The target was a bacterial toxin of the RelE/ParE family, from a type II toxin-antitoxin system: MRRVFKTRTFTRSMKKAGLTDAALCAAVEEMHQGLVDADLGGDVVKKRVALPGQGKRGGARTIVATKMAGRWFFLYGFSKNERSNIDKDELRVLQEVARELLGFDDRQLAIALAAGEIVEICDGDDKA

The starting binder was a nanobody (VHH) of 125 residues: QVQLVESGGGLVQAGGSLRLACIASGRLPGIFYMAWFRQAPGKEREFVAAISWRYGSTYYGESVKGRFTISRDNAKNTVYLQMNRLKPEDTAVYFCAATAIFGLPGYWGENVDFWGQGTQVTVSS

Here is the predicted structure of the unmutated complex.
């Protein structure tokens, strides 16, 4: 079963962008089929996500932790208006976070959810 | 609820050293970084250094690389900033900070979840 999450940092980084959970869920479906924009190493990928009415070129760039399996964590996002890319130190931080989150067992995951460190999305997609 | 308490600030002559400490109390996020920021009068808050609590990876602002060292003592819930070869430009209020997962160097301040009250460091000529 596919589970998709946003971190607090992702939510803050994309607060002004108008990015919807539906767009993120569609992006996970694409990534599940192998459609990523870059493999950044350390179980971290870059994925462009469309904003309403703009397509992917005008949309957000997202950084996602995943082993391309059951769990997907949106870690950070930015628009091209804000910055062109992330630097080496930022990538190292994101890779450390990916290692931690992807290593969670079910109890650790539940604790992070209860604390508000992550928020689950797309949990209704299989039931719709 | 997380509280961060800084200590170790003071007055020092240029070329000297100081060691700041920040003691964390309360329930910290399971994944977090501890960091130091500083703010001189009339200037924007500047990232100084960060350390990954679990992995010990360290990150430094360009102006302090090679002079400052961040370290941690997990048993005491304490992070330290060793400041060597201090310059008058290092004069600022130094703030301890904690963040859940992401203090990206370009955006560290925007992602900070908890701030300390700050400690003054003054470096005289």
């Amino acid at each position: 079963m596919r589970r998709v999450f946003k971190t607090r940092t992702f939510t803050r980084s994309m607060k002004k962008a108008g990015l919807t959970d539906a767009a993120l869920c569609a992006a996970v479906e694409e990534m599940h089929q192998g459609l990523v924009d870059a493999d950044l190493g350390g179980d971290v990928v870059k994925k462009r996500v469309a904003l309403p009415g703009q397509g992917k070129r005008g949309g957000a760039r997202t950084i996602v932790a995943t082993k391309m399996a059951g769990r997907w964590f949106f870690l950070y996002g930015f628009s091209k208006n804000e910055r062109s890319n992330i630097d080496k130190d930022e990538l190292r931080v994101l890779q450390e976070v990916a290692r931690e989150l992807l290593g969670f067992d079910d109890r650790q995951l539940a604790i992070a959810l209860a604390a508000g460190e992550i928020v689950e999305i797309c949990d209704g997609d299989d039931k719709a | 609820q997380v509280q961060l308490v800084e200590s170790g600030g003071g007055l020092v002559q240029a070329g000297g050293s100081l060691r700041l400490a920040c003691i964390a109390s309360g329930r910290l996020p399971g994944i977090f970084y501890m960091a130091w920021f500083r703010q001189a009068p009339g200037k924007e808050r500047e990232f100084v250094a960060a350390i990954s609590w679990r992995y010990g990876s360290t990150y430094y602002g360009e102006s302090v690389k090679g002079r400052f060292t961040i370290s941690r003592d997990n048993a005491k819930n304490t992070v330290y900033l060793q400041m060597n070869r201090l310059k008058p430009e290092d004069t600022a209020v130094y703030f301890c900070a904690a963040t859940a997962i992401f203090g990206l160097p370009g955006y560290w301040g925007e992602n900070v979840d908890f701030w300390g009250q700050g400690t003054q460091v003054t470096v005289s000529s």

The site centred on a helical stretch of the target, where acidic Asp89, Glu90, Glu96 and Glu100 lay among nonpolar Val93, Leu94 and Val97. The nanobody's CDR1 and CDR2 gathered around Glu96 and Glu100, while CDR3 covered the nonpolar residues and reached the target's Thr9, Arg12 and Tyr76. Numbering runs sequentially along each chain and follows no antibody scheme.

Each mutant was compared with the parent sequence, meaning the best design up to that point. All structures and outcomes were computed rather than measured, and real binding may differ.

## Y33T+S57R

In the starting binder, Tyr33 of CDR1 rested on target Val93, and both it and Ser57 of CDR2 hydrogen-bonded to target Glu96. The predicted effect of Y33T+S57R on binding was severely detrimental. The mutant could not be placed reliably on the target. Weakened bonding to Glu96 was a plausible cause, though neither swap could be blamed individually.

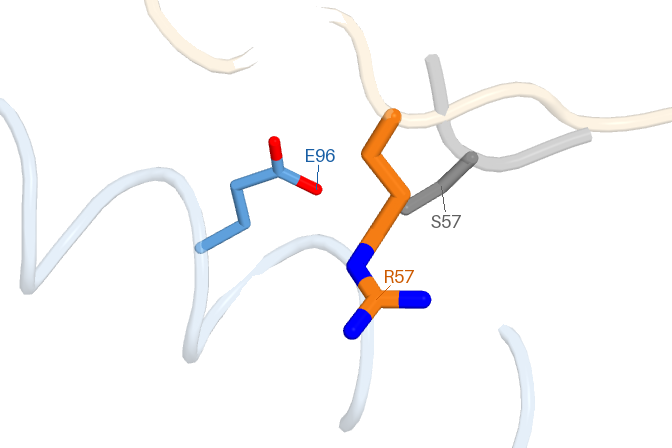
S57R beside target Glu96, with the old side chain in gray, the new one in orange and the target in blue. Here and below, any dashes link polar atoms that lie close in one sampled model; only those that persist from model to model count as bonds in the text.

## S57T

S57T added a methyl group to the CDR2 serine that bonded to target Glu96. When it was put into the binder, predicted affinity held, and the parent sequence was retained. Thr57 preserved the hydrogen bond and lay against target Arg92 and Glu96, which suggested that the hydroxyl was the useful feature and the methyl merely tolerated.

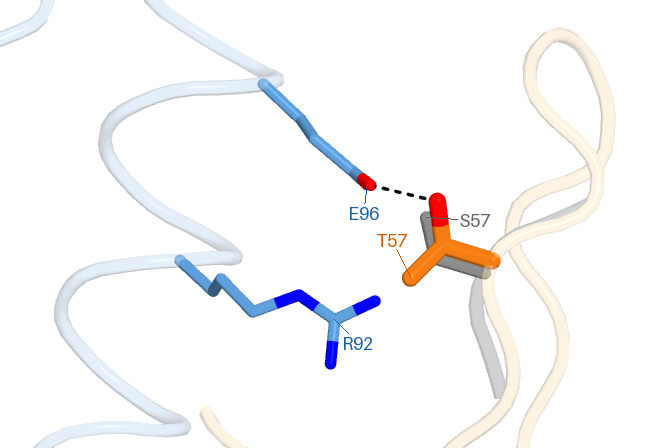
S57T with target Arg92 and Glu96.

## Y59R+I101A+N111S

Here Y59R+I101A+N111S was examined. Tyr59 of CDR2 had covered target Asp89, Arg92 and Val93 and bonded to Glu96; in CDR3, Ile101 had touched target Val97, and Asn111 had made a backbone hydrogen bond to target Arg12. Modelled binding was diminished, and no dependable arrangement of the complex emerged to show which swap was responsible.

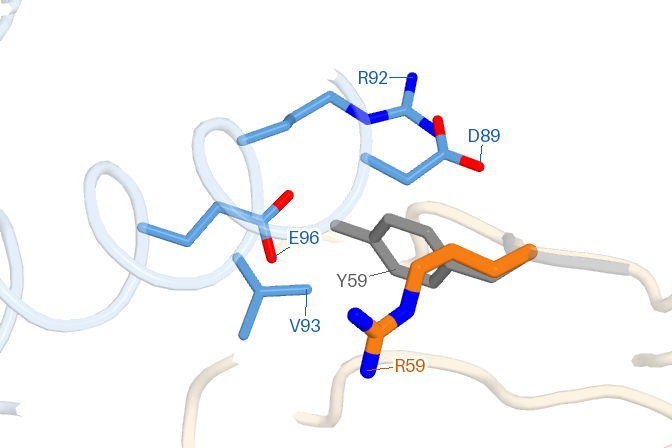
Y59R laid onto the earlier pose, with target Asp89, Arg92, Val93 and Glu96.

## S52N

Ser52 of CDR2 only grazed target Glu96. The S52N mutant was predicted to bind more strongly and became the parent sequence. Asn52 settled against Glu96 and hydrogen-bonded to it, probably because the longer amide side chain reached a carboxylate that serine could not.

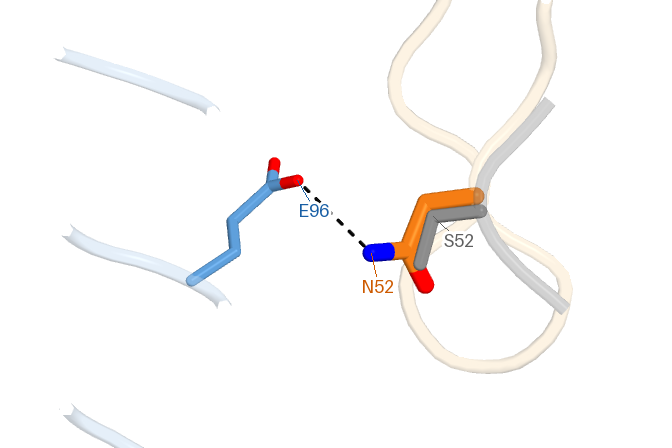
S52N with target Glu96.

## F32R+Y33R+P105V

In CDR1, Phe32 lay across target Glu96, Val97 and Glu100, while Tyr33 touched Val93 and bonded to Glu96. Pro105 of CDR3 also met Val93. The computed effect of F32R+Y33R+P105V was strongly detrimental.

Arg33 formed salt bridges with target Glu96 and Glu100, but Arg32 scarcely reached the target, Val105 made no lasting contact, and binder Arg54 lost its salt bridge to Glu100. CDR3 contacts also shifted. Added positive charge apparently did not compensate for the lost packing, even on this acidic surface.

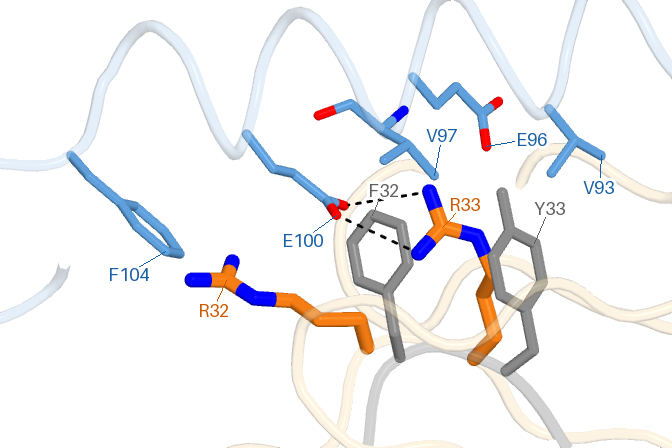
Y33R and F32R with target Val93, Glu96, Val97, Glu100 and Phe104.

## L104Y+W108F

In CDR3, Leu104 contacted target Tyr76, Glu90 and Leu94, whereas Trp108 merely brushed Val93. When L104Y+W108F was introduced, predicted affinity rose, and both swaps were carried forward.

Tyr104 hydrogen-bonded to target Thr7 and the backbone of Leu75, and nestled among Thr9, Leu75, Leu94 and Val97. Phe108 met target Glu90, Val93 and Leu94. Nearby, binder Phe102 gained target Phe104 and Ala112, and binder Ile101 gained Glu100. Tyrosine seemed suited to a nonpolar patch with polar partners on the adjoining strands, and the smaller ring at 108 may have fitted more easily, but their contributions were not separated.

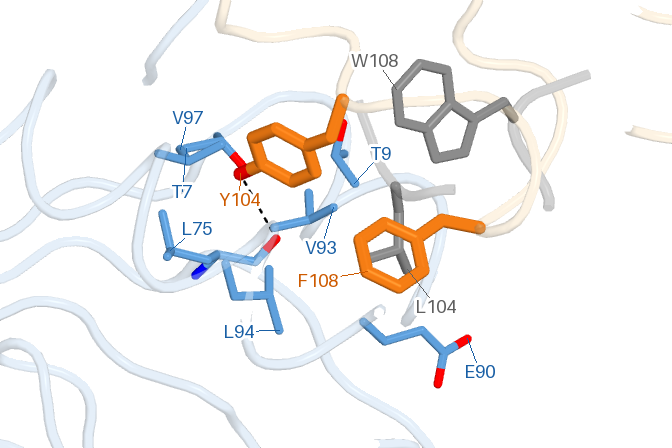
L104Y and W108F with target Thr7, Thr9, Leu75, Glu90, Val93, Leu94 and Val97.

## F108M

Here F108M was examined, replacing the CDR3 ring that lay on target Glu90, Val93 and Leu94. Predicted binding was greatly diminished. Met108 found no stable contact, and binder Tyr104 lost its packing against target Thr9 and Val97. The rigid ring may have braced the loop in a way that flexible methionine could not.

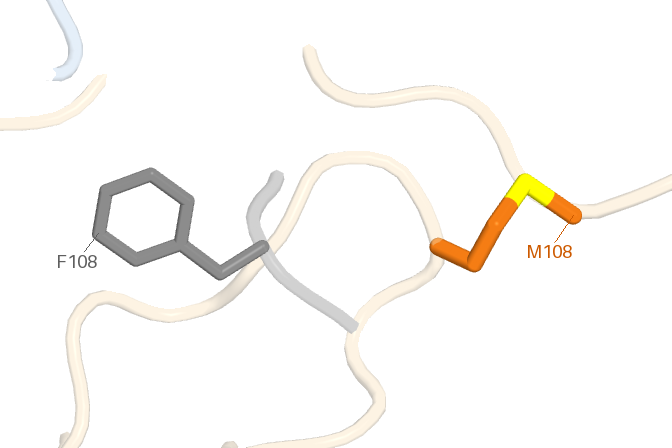
F108M with the old binder laid onto the new pose and no target residue close enough to be drawn.

## P105F

Pro105 of CDR3 had no consistent contact with the target at this stage. The P105F mutant was expected to bind about as strongly as the parent sequence and was not adopted. Phe105 only skimmed target Val93, so in this version of the loop the ring probably buried too little surface to matter.

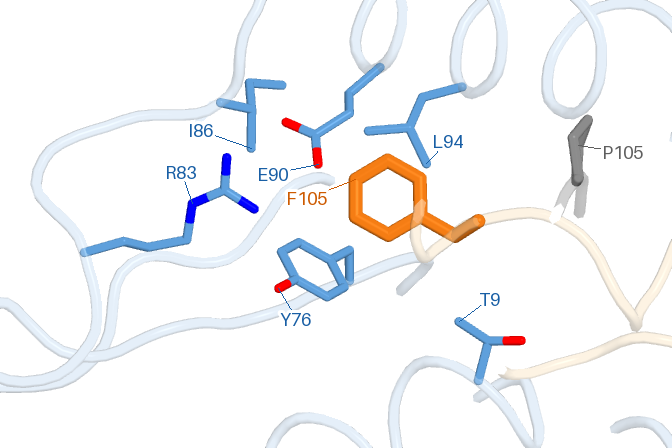
P105F with the old binder laid onto the new pose, showing target Thr9, Tyr76, Arg83, Ile86, Glu90 and Leu94.

## N52H

Asn52 of CDR2 sat against target Glu96 and hydrogen-bonded to it. The modelled effect of N52H was highly detrimental. His52 touched Glu96 and Glu100 but lacked the bond. Binder Phe32 also lost contact with Glu96, while Tyr55 lost its bond to Glu100 and Ile101 its packing there. The bulkier ring probably crowded this polar cluster.

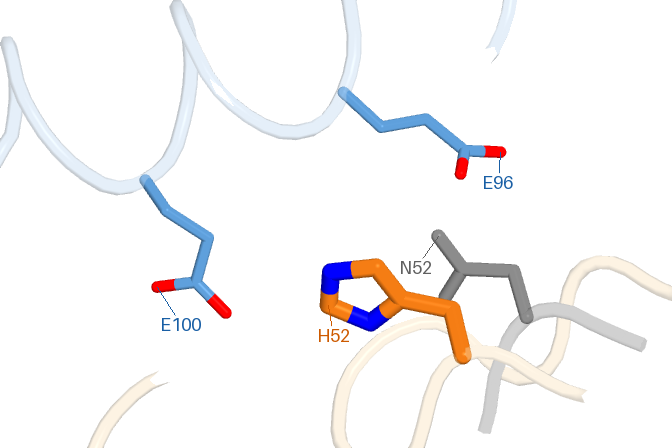
N52H with target Glu96 and Glu100.

## Y55E+Y59R+Y104T

Binder Tyr55 lay on target Glu96 and Arg99 and bonded to Glu100. Tyr59 spanned the helix from Asp89 to Glu96, and Tyr104 bonded to target Thr7 and Leu75. When Y55E+Y59R+Y104T was put into the binder, predicted affinity fell sharply, and no trustworthy pose remained. Removing three well-seated rings while adding a carboxylate near acidic residues offered several possible causes.

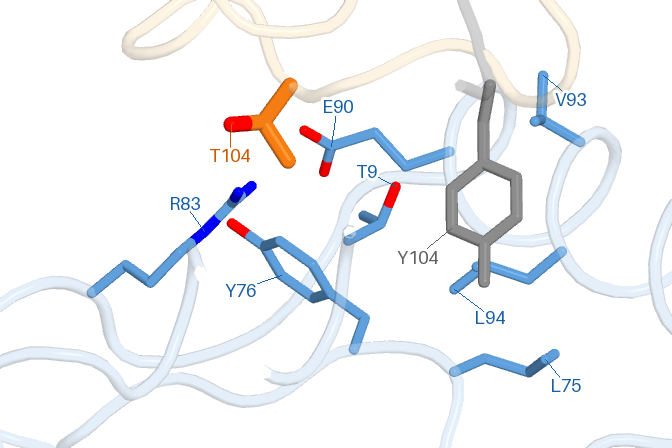
Y104T laid onto the earlier pose, with target Thr9, Leu75, Tyr76, Arg83, Glu90, Val93 and Leu94.

## D113E

Here D113E was examined, lengthening the CDR3 residue that formed a salt bridge with target Arg8. Computed binding was diminished. Glu113 kept the bridge but came close to target Glu117, and binder Tyr104 lost contact with Leu94. Repulsion between the carboxylates was a likely cost of the extra reach.

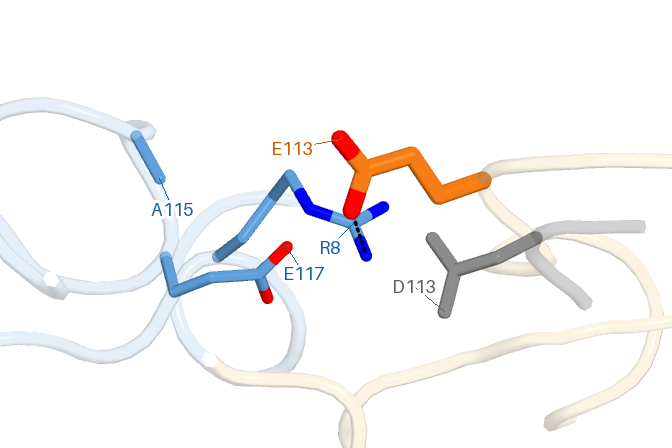
D113E with target Arg8, Ala115 and Glu117.

## G103S+P105Y+Y107F

In CDR3, Gly103 grazed target Arg8, Pro105 had no regular partner, and Tyr107 covered target Asp89, Glu90 and Val93. The G103S+P105Y+Y107F mutant was predicted to bind more strongly and became the parent sequence.

Tyr105 fitted against target Thr9, Tyr76, Glu90 and Leu94 and hydrogen-bonded to Glu90. Phe107 retained Val93, Phe108 gained Asp89, Ser103 made no persistent contact, and Asp113 lost its bridge to target Arg8. The newly seated ring was the most conspicuous change, but since phenylalanine alone at 105 had been neutral, the accompanying swaps may have helped to position it.

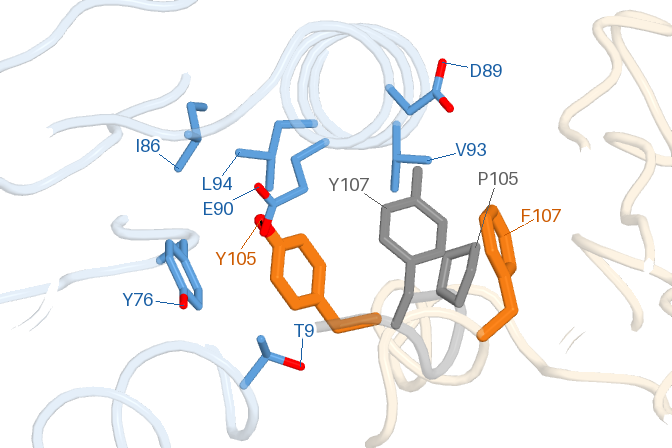
P105Y and Y107F with target Thr9, Tyr76, Ile86, Asp89, Glu90, Val93 and Leu94.

## Y105F

Y105F removed the hydroxyl from the CDR3 tyrosine that bonded to target Glu90. Its predicted effect on binding was neutral, and tyrosine was kept. Phe105 lacked the bond but lay against target Tyr76, Glu90, Val93 and Leu94, implying that the ring mattered more than the hydroxyl in this setting.

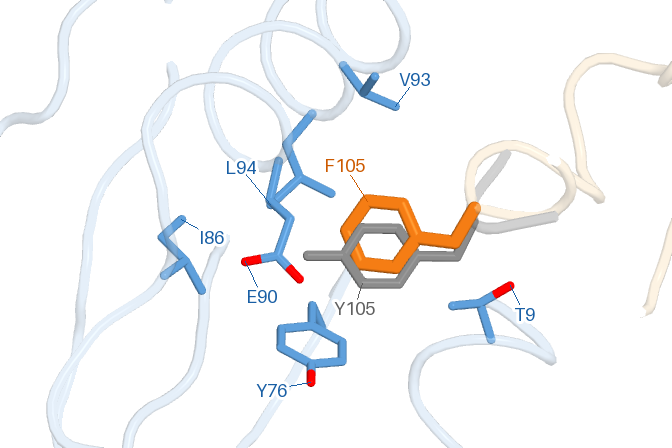
Y105F with target Thr9, Tyr76, Ile86, Glu90, Val93 and Leu94.

## Y55N

Tyr55 of CDR2 now rested on target Glu96, Arg99 and Glu100, bonding to the last. When Y55N was introduced, modelled affinity fell steeply. Asn55 hardly reached those residues, and binder Asn52, Tyr105 and Phe108 each lost some packing, although Asp113 regained target Arg8. Asparagine was probably too short to replace either the ring or its hydroxyl.

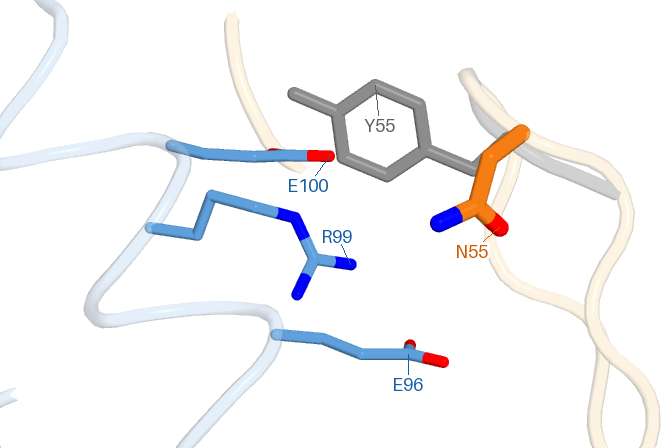
Y55N with the old binder laid onto the new pose, showing target Glu96, Arg99 and Glu100.

## R54H+I101V+E110D

Here R54H+I101V+E110D was examined. Arg54 of CDR2 had formed a salt bridge with target Glu100; in CDR3, Ile101 had touched the same glutamate and Glu110 had paired with target Arg12. Predicted binding was much diminished, and the binder's position became uncertain. Every swap shortened a side chain, so lost reach and weakened charge pairing were possible explanations.

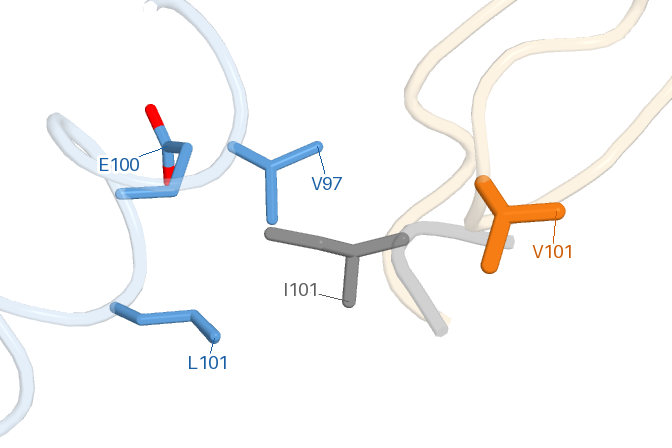
I101V laid onto the earlier pose, with target Val97, Glu100 and Leu101.

## F102L+F108L

In CDR3, Phe102 sat among target Leu101, Phe104, Ala112, Glu117 and Ile118, and Phe108 covered target Asp89, Glu90 and Val93. The F102L+F108L mutant was expected to bind far less strongly. Leu102 retained only Leu101 and Glu117, and Leu108 had no stable contact, although binder Asn111 gained a hydrogen bond to target Arg12. As with methionine at 108, hydrophobicity alone seemed a poor substitute for a phenyl ring.

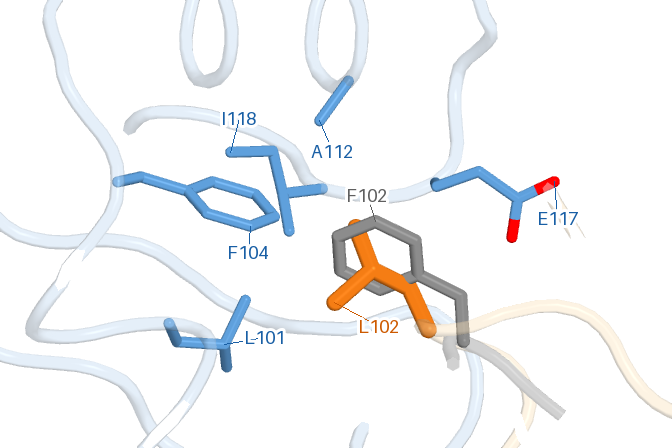
F102L with target Leu101, Phe104, Ala112, Glu117 and Ile118.

## The resulting design

The best design carried S52N+G103S+L104Y+P105Y+Y107F+W108F: QVQLVESGGGLVQAGGSLRLACIASGRLPGIFYMAWFRQAPGKEREFVAAINWRYGSTYYGESVKGRFTISRDNAKNTVYLQMNRLKPEDTAVYFCAATAIFSYYGFFGENVDFWGQGTQVTVSS

It was predicted to bind far more strongly than the starting nanobody, through a confidently modelled interface.

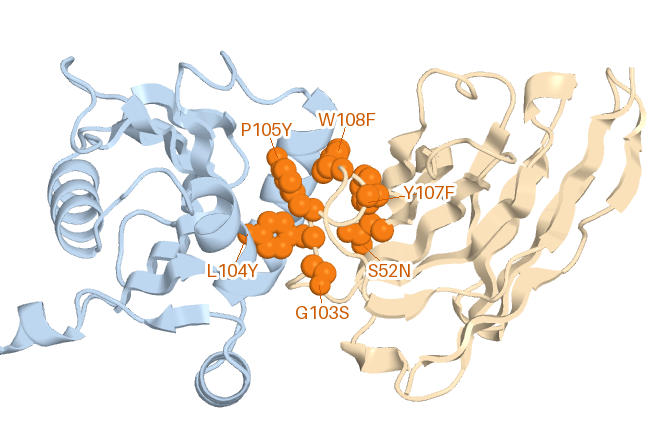
The final complex, with the target in pale blue, the binder in pale orange and the side chains that differ from the start as orange spheres.

Around target Glu96 and Glu100, the predictions favored hydrogen-bond donors of suitable length. The clearest cases were asparagine at binder position 52 and tyrosine at 55, with serine or threonine acceptable at 57. Binder Phe32, Tyr33, Arg54 and Tyr59 completed this patch, although they were changed only in combination with other swaps.

Over target Val93, Leu94 and the adjoining strands, the predictions favored an aromatic CDR3: phenylalanine at 102 and 108, tyrosine at 104 to reach target Thr7 and Leu75, and either ring at 105 alongside Ser103 and Phe107. They disfavored histidine at 52, asparagine at 55, methionine at 108 and a longer acid at 113, near target Glu117. More generally, every mutant that traded an interface ring for a charged, small or aliphatic side chain was predicted to bind less well.